# Variants of a minibinder against a Leptospira immunity MXAN-0049 domain protein

The target is the Immunity MXAN-0049 protein domain-containing protein from Leptospira.

Target sequence: MVDHHSLPQPVVSKRIKDLVESLLPNKIHWVPAEIDTDKEVYHYFIMIPPEINCLDYEKSKLHLQADGQIFEVQEMVLDPEKLKTYSYGDRGIFRFTAGITYYLIEEQIASAIQLLNPLGVRFIPLADWNFKTAFH

Starting binder sequence: HKPIKVYILEFTDGSPPPVILRYEVIPPGADRWFTFFVLLEKNEHGRHPPVKEVYADTPEEKRRTREELRERQRELKRERERRAQ

Folding the sequences together gives this model.
Amino acid sequence: MVDHHSLPQPVVSKRIKDLVESLLPNKIHWVPAEIDTDKEVYHYFIMIPPEINCLDYEKSKLHLQADGQIFEVQEMVLDPEKLKTYSYGDRGIFRFTAGITYYLIEEQIASAIQLLNPLGVRFIPLADWNFKTAFH
Amino acid sequence: HKPIKVYILEFTDGSPPPVILRYEVIPPGADRWFTFFVLLEKNEHGRHPPVKEVYADTPEEKRRTREELRERQRELKRERERRAQ
Repeated sequence: MVDHHSLPQPVVSKRIKDLVESLLPNKIHWVPAEIDTDKEVYHYFIMIPPEINCLDYEKSKLHLQADGQIFEVQEMVLDPEKLKTYSYGDRGIFRFTAGITYYLIEEQIASAIQLLNPLGVRFIPLADWNFKTAFH
Repeated sequence: HKPIKVYILEFTDGSPPPVILRYEVIPPGADRWFTFFVLLEKNEHGRHPPVKEVYADTPEEKRRTREELRERQRELKRERERRAQ
């Protein structure tokens, strides 16, 4: 059994999908999806960005399982030298897995999305982020 | 060269859980598209893990699965309301 749906995937409205695609053409894989809320069915898109692992494993604060595998990242530090090896398009929105999957977004892309006044989207600076405050 | 500023991206659908996510995939070992249903509920850490995941192929299976998941969705909603009191 493969567990690749253990956490919610990013699911976005058409207007966010269209904006992101215009800013990052051909970089995101989109899967049409429905969200059934008990009252209405909404048509959304699952956002599948490129997988890029630029985590600094020594400077980040990691919570390990008994067997030494990463359970979660508690405080996140990225390696800027690894990050610089990727094109702007590939690192505009990206993901990586360390226990769970984390999603990251470049400032200018985030600012463009924020102008839509989106519901259900948060952009948290890495310096202010920790796992205890994540996901409410 | 300017520093690269990156943020953590967190998504919710703007609707309170529980919700049912529906999309089409080819499951492992299959040779055709199936409809995948995922019932999502918020856990104690604020995340929405799958409560139940079902692949459905035929129209009858899709209808049955949607009905079963909606029933479970209503029960989770009642449990949440009871805990909030």

All structures and binding changes here come from computed predictions of each variant's interface, not from measurements.

1. E10Y+I20G comes out far behind the starting design in the prediction. In the parent sequence, binder loop residue E10 forms a salt bridge and a backbone hydrogen bond with target R122 and rests against I124, A134 and F135. Binder I20, in strand 2, pairs its backbone with target D36. Tyrosine swaps a charge for a bulky ring, and glycine may loosen the strand, but the variant cannot be placed reliably on the target and neither edit can be singled out.

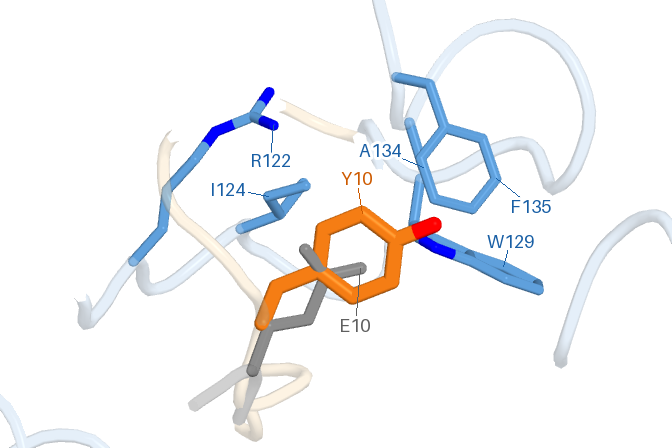
E10Y, with the old side chain in gray, the new one in orange, and target R122, I124, W129, A134 and F135 in blue. Only one of the repeated predictions is pictured each time, with dashes for its possible hydrogen bonds; the text counts only contacts that most of the models share.

2. V6I+L9V is predicted to weaken binding. Both edits lie in binder strand 1. Isoleucine at position 6 keeps valine's hydrophobic contacts with target L78, F94 and L104 and adds I105, E106 and L126. The shorter V9 retains leucine's backbone bond to target Y103 and still meets Y103, I105 and F123. With no partner lost, the contacts do not explain the decline.

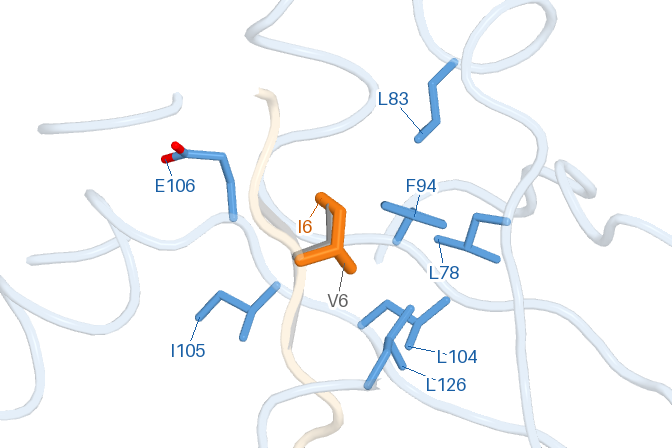
V6I among target L78, F94, L104, I105, E106 and L126.

3. With L21S+Q73N, predicted binding weakens sharply. Binder L21, in strand 2, lies against target I35, while Q73 reaches from the binder's helix to touch target D38 and hydrogen bond to the backbone of D36. The variant has no dependable bound arrangement. Serine plausibly gives up the hydrophobic contact, and the shorter asparagine may not reach its partner.

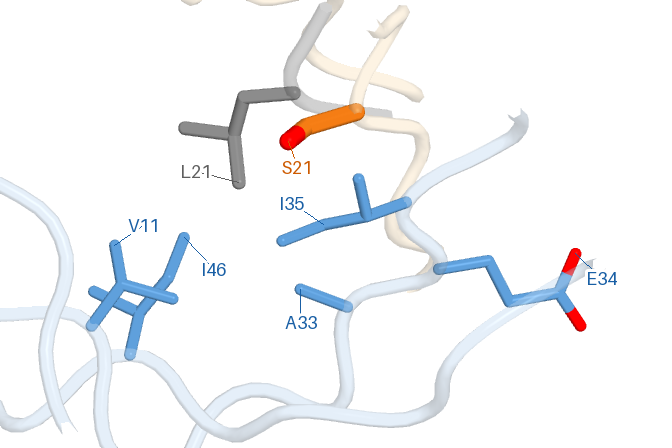
L21S near target A33, E34, I35 and I46.

4. V19H+R22H comes out behind in the prediction. In binder strand 2, H19 meets target I35 and T37 just as valine does. H22 keeps the backbone pairing with target E34 but replaces arginine's salt bridge with a hydrogen bond. Elsewhere, binder F11 exchanges target V12 for H4. A polar ring may suit the surface of target I35 less well than valine, although this pair cannot separate the effects.

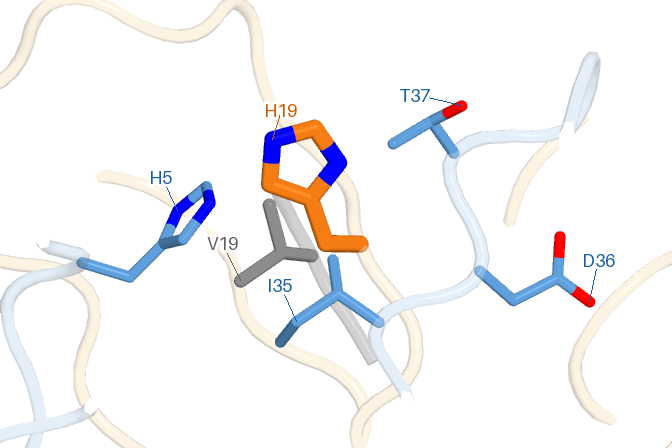
V19H beside target H5, I35, D36 and T37.

5. For D13V+I20Y, the prediction is much weaker binding. Binder D13 sits in a loop without a persistent target partner, and I20 supplies the backbone bond to target D36. No clear docking emerges for the variant. Valine could disturb the loop, or tyrosine could fit poorly in the strand, but the contacts do not settle the cause.

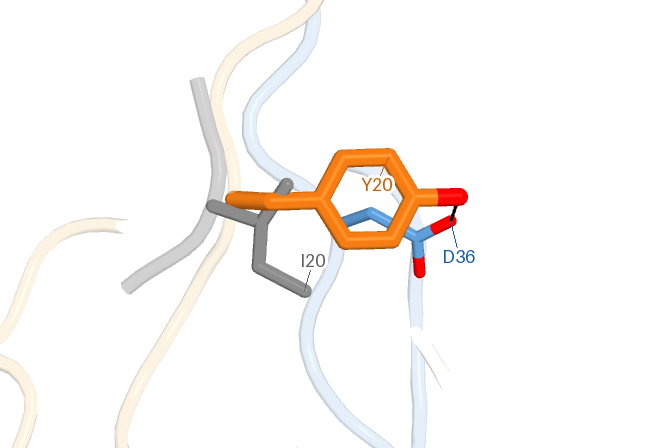
I20Y opposite target D36.

6. I8V+I20P falls far behind the parent sequence in the prediction. Binder I8, in strand 1, nestles against target M76, L104, L126 and W129 and pairs its backbone with I124. The variant's placement is too uncertain to show new contacts. Valine only trims the side chain, whereas proline removes the backbone NH where binder strand 2 pairs with target D36, so I20P is the likelier cause on chemical grounds.

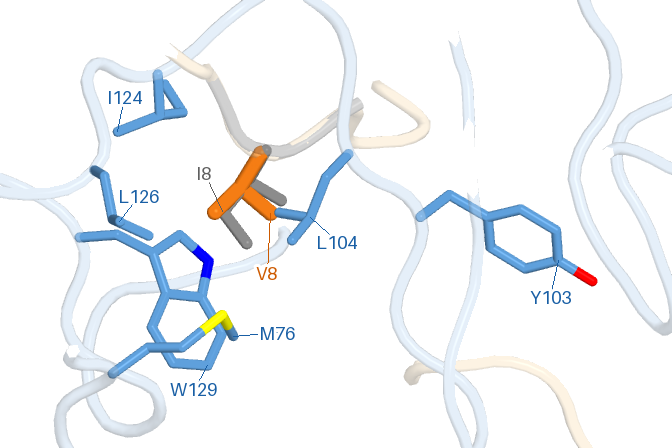
I8V among target M76, L104, I124, L126 and W129.

7. Y7Q+I20Y is predicted to weaken binding greatly. Binder Y7 joins strand 1 to the backbone of target I105 and lies against E107, F123, I124 and P125. Glutamine could keep the backbone bond but lacks the broad aromatic face. The variant finds no convincing position on the target, and since I20Y also appears in variant 5, the cost of losing Y7 remains uncertain.

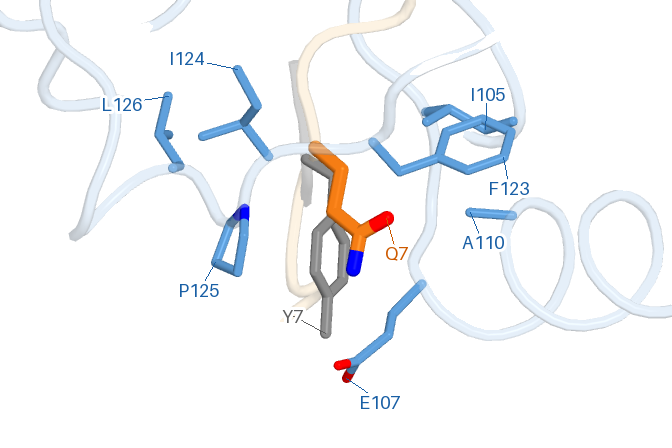
Y7Q with target I105, E107, F123, I124 and P125.

8. Y23N+K77H brings a large predicted loss of binding. Binder Y23, in strand 2, covers the nonpolar target residues V31, A33 and I46, and K77 in the helix forms a salt bridge with target D38. Asparagine is small and polar for that patch, while histidine is shorter than lysine and mostly uncharged. Either could matter, but there is no trustworthy model of the bound variant to inspect.

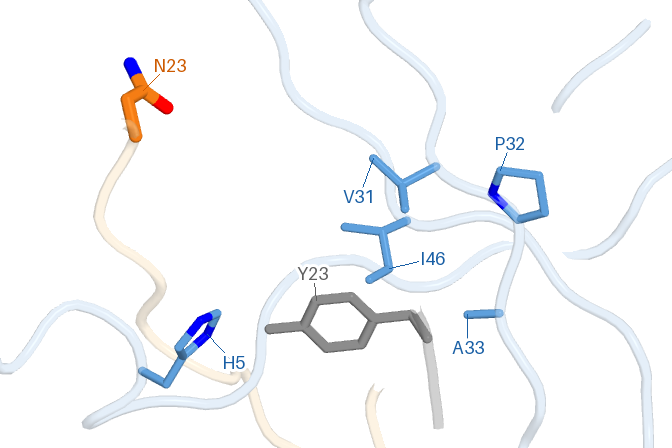
Y23N, overlaid on the parent's pose, with target V31, P32, A33 and I46.

9. The prediction puts E10F+E24S far behind. Binder E24, in strand 2, only grazes target V31, while E10 is closely engaged with target R122, I124, A134 and F135. How the variant would sit is unresolved. Together with variant 1, this suggests that an aromatic ring suits binder position 10 poorly, though neither variant isolates the edit.

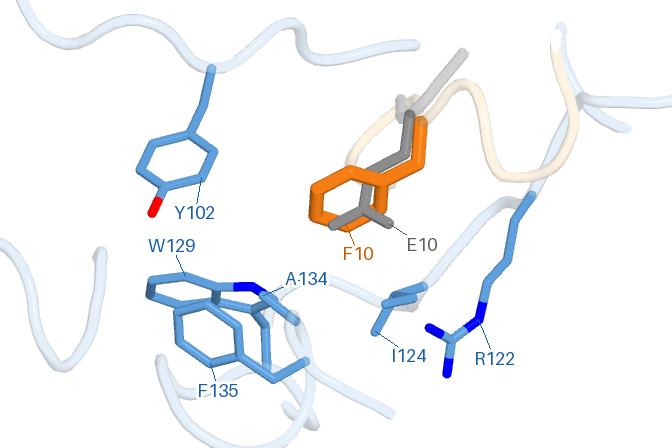
E10F among target R122, I124, W129, A134 and F135.

10. R22S is predicted to strengthen binding. Serine preserves the backbone bond between binder strand 2 and target E34, while giving up arginine's salt bridge and packing with that residue. The salt bridge is therefore dispensable in the model. A small side chain may let the strands pair more comfortably, but no new contact accounts for the gain. R22S enters the parent sequence.

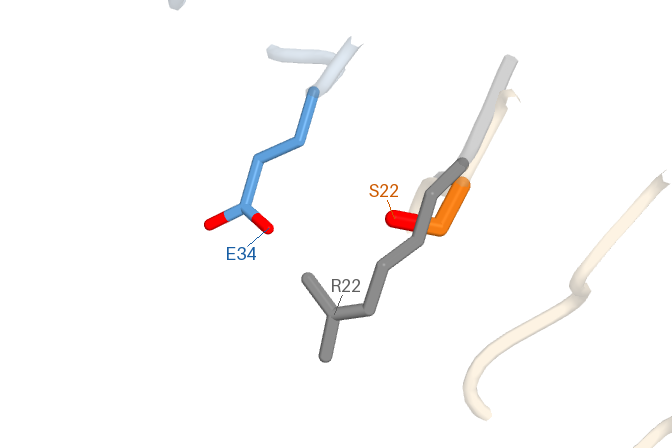
R22S opposite target E34.

11. V6I+I8V comes out ahead in the prediction. Binder I6 keeps target L78, F94 and L104, reaches L83 and E106, and gains a backbone bond to L126. Binder V8 lets go of target M76 and L126 but holds L104, W129 and the backbone bond to I124. These side chains share a face of strand 1, so shrinking one may make room for enlarging the other. That would fit variant 2, where isoleucine occupies both positions, although other residues differ there too. Both edits are carried forward.

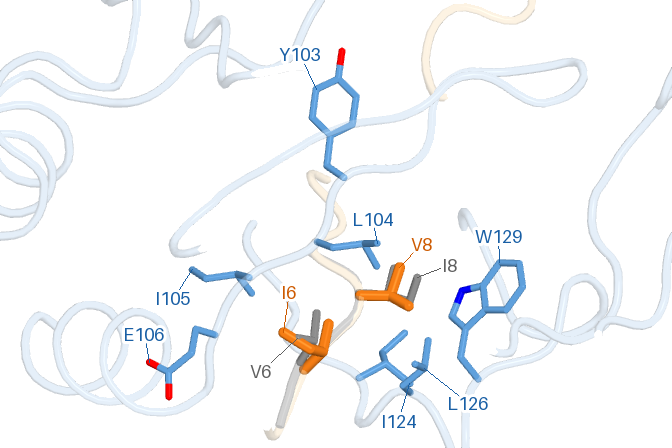
V6I+I8V with target L104, E106, I124, L126 and W129.

12. With I20V+E53L, binding is predicted to weaken severely. Binder E53, in strand 4, only brushes target H5 and S6, and valine should be able to keep I20's backbone bond to target D36. Yet the variant has no well-defined binding mode, which the parent's contacts do not explain. An effect on the binder's own fold is possible from either edit.

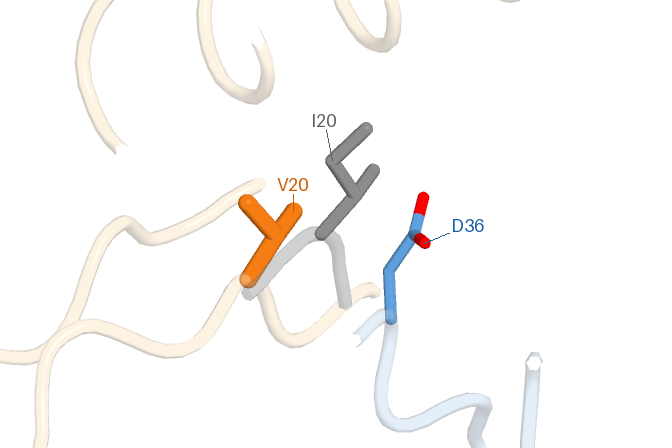
I20V beside target D36.

13. L9V+T12N comes out about level with the parent sequence in the prediction. Binder V9 keeps target Y103 and F123 and adds L104 and I105. In the following loop, N12 retains threonine's backbone bond to target G120 but leans on G120 instead of R122. Binder L21 replaces L40 against target P8, and binder E10 loses a hydrogen bond to target W129. These exchanges may simply balance, and neither edit is kept.

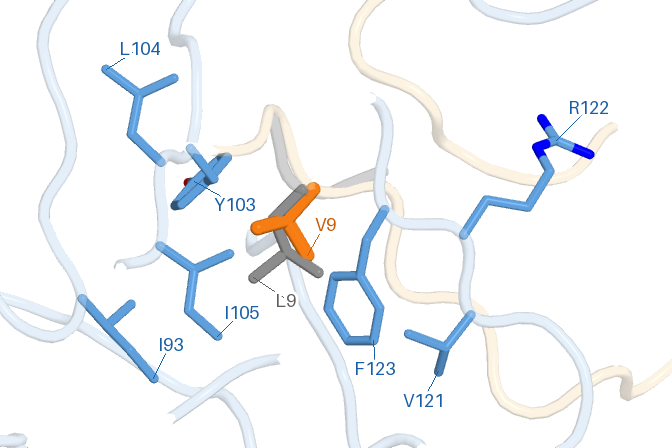
L9V among target Y103, L104, I105 and F123.

14. For P18V+R70K, the prediction is stronger binding. In the binder's helix, lysine keeps arginine's salt bridge to target D36 and also engages D38. In strand 2, proline skims target D36, and valine makes similarly faint contact with D36 and T37. Binder L9, E10 and S15 gain contacts with target H4, W129 and H5, respectively. Meanwhile, binder I6 loses target E106, Y7 its hydrogen bond to target E107, and E10 its salt bridge to target R122. Better charge pairing is plausible, but so is a more regular strand without proline. Both edits join the parent sequence.

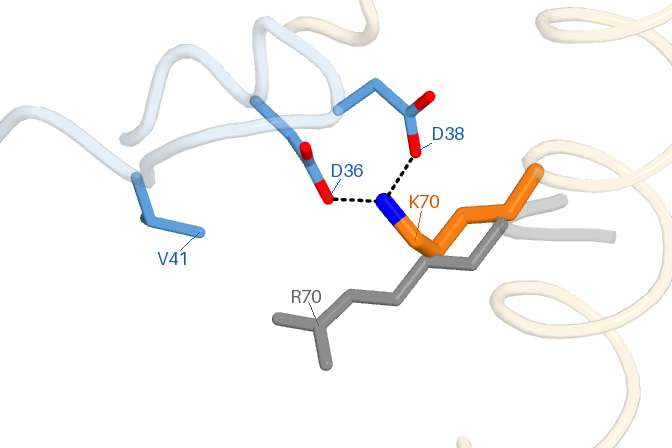
R70K with target D36, D38 and V41.

15. V19R is predicted to weaken binding. In binder strand 2, arginine stays against target I35, loses T37, and touches and hydrogen bonds to H5. Binder L9, E10 and H48 lose their packing against target H4, W129 and L7, respectively, while binder I6, Y7 and E10 regain contacts with target E106, E107 and F135. This edit stands alone and agrees with variant 4, suggesting that a compact nonpolar side chain fits here better than a larger polar one.

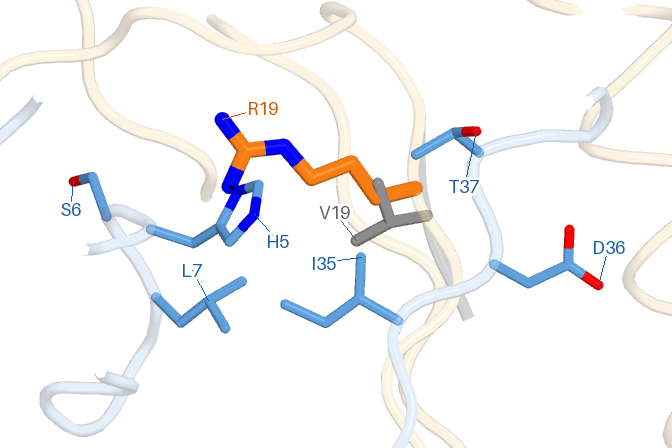
V19R near target H5, L7, I35 and T37.

16. The prediction places I6M+V8N behind the parent sequence. Binder M6 keeps target L78, F94 and L104 and adds I105 and E106, but loses L83 and the backbone bond to L126. Binder N8 retains valine's partners, now setting a polar amide against target L104 and W129. Binder Y7 regains its hydrogen bond to target E107, and F11 replaces L9 against target H4. Methionine's flexibility or the cost of burying an amide could explain the result, and neither edit is kept.

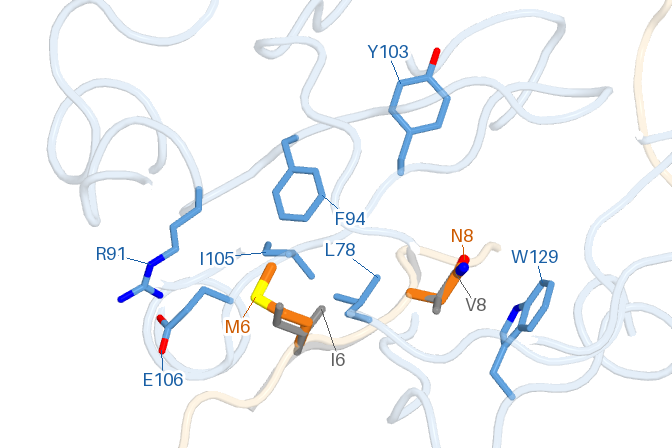
I6M+V8N with target L78, F94, I105, E106 and W129.

The best design overall is variant 14, which carries V6I+I8V+P18V+R22S+R70K. It comes out far ahead of the start in the prediction, with a confidently modelled interface.

Final binder sequence: HKPIKIYVLEFTDGSPPVVILSYEVIPPGADRWFTFFVLLEKNEHGRHPPVKEVYADTPEEKRRTREELKERQRELKRERERRAQ

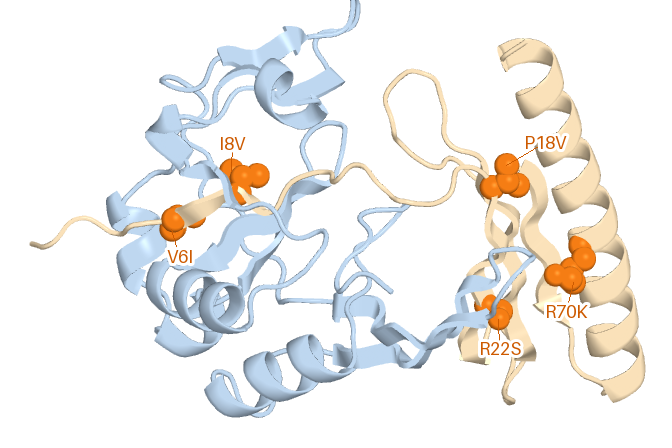
The final complex, with the target in pale blue, the binder in pale orange and side chains that differ from the start as orange spheres.

Against this target, the predictions favor backbone pairing supported by closely fitted hydrophobic side chains. Binder residues 5 to 10 pair with the target segments Y103 to E107 and R122 to L126. Within that stretch, the favored combination is isoleucine at 6, facing target L78, L83 and F94, with valine at 8, facing target L104 and W129. The best design also retains aromatic Y7, aliphatic L9, and E10, which hydrogen bonds to target W129.

Binder strand 2 pairs with target E34 and D36. Here the predictions prefer valine to arginine at 19 and serine to arginine at 22, the only preferences isolated by single edits. They also support valine at 18 together with lysine at 70, and keeping I20, L21 and the Y23 ring over target V31, A33 and I46. From the binder's helix, positively charged K70, R74 and K77, along with polar Q73, meet the acidic patch at target D36 and D38.

The predictions argue against aromatic residues at binder position 10, small polar residues at 21 or 23, and methionine at 6 combined with asparagine at 8. Every variant that replaces binder I20 also falls far behind, always alongside another edit, so isoleucine is the prudent choice there.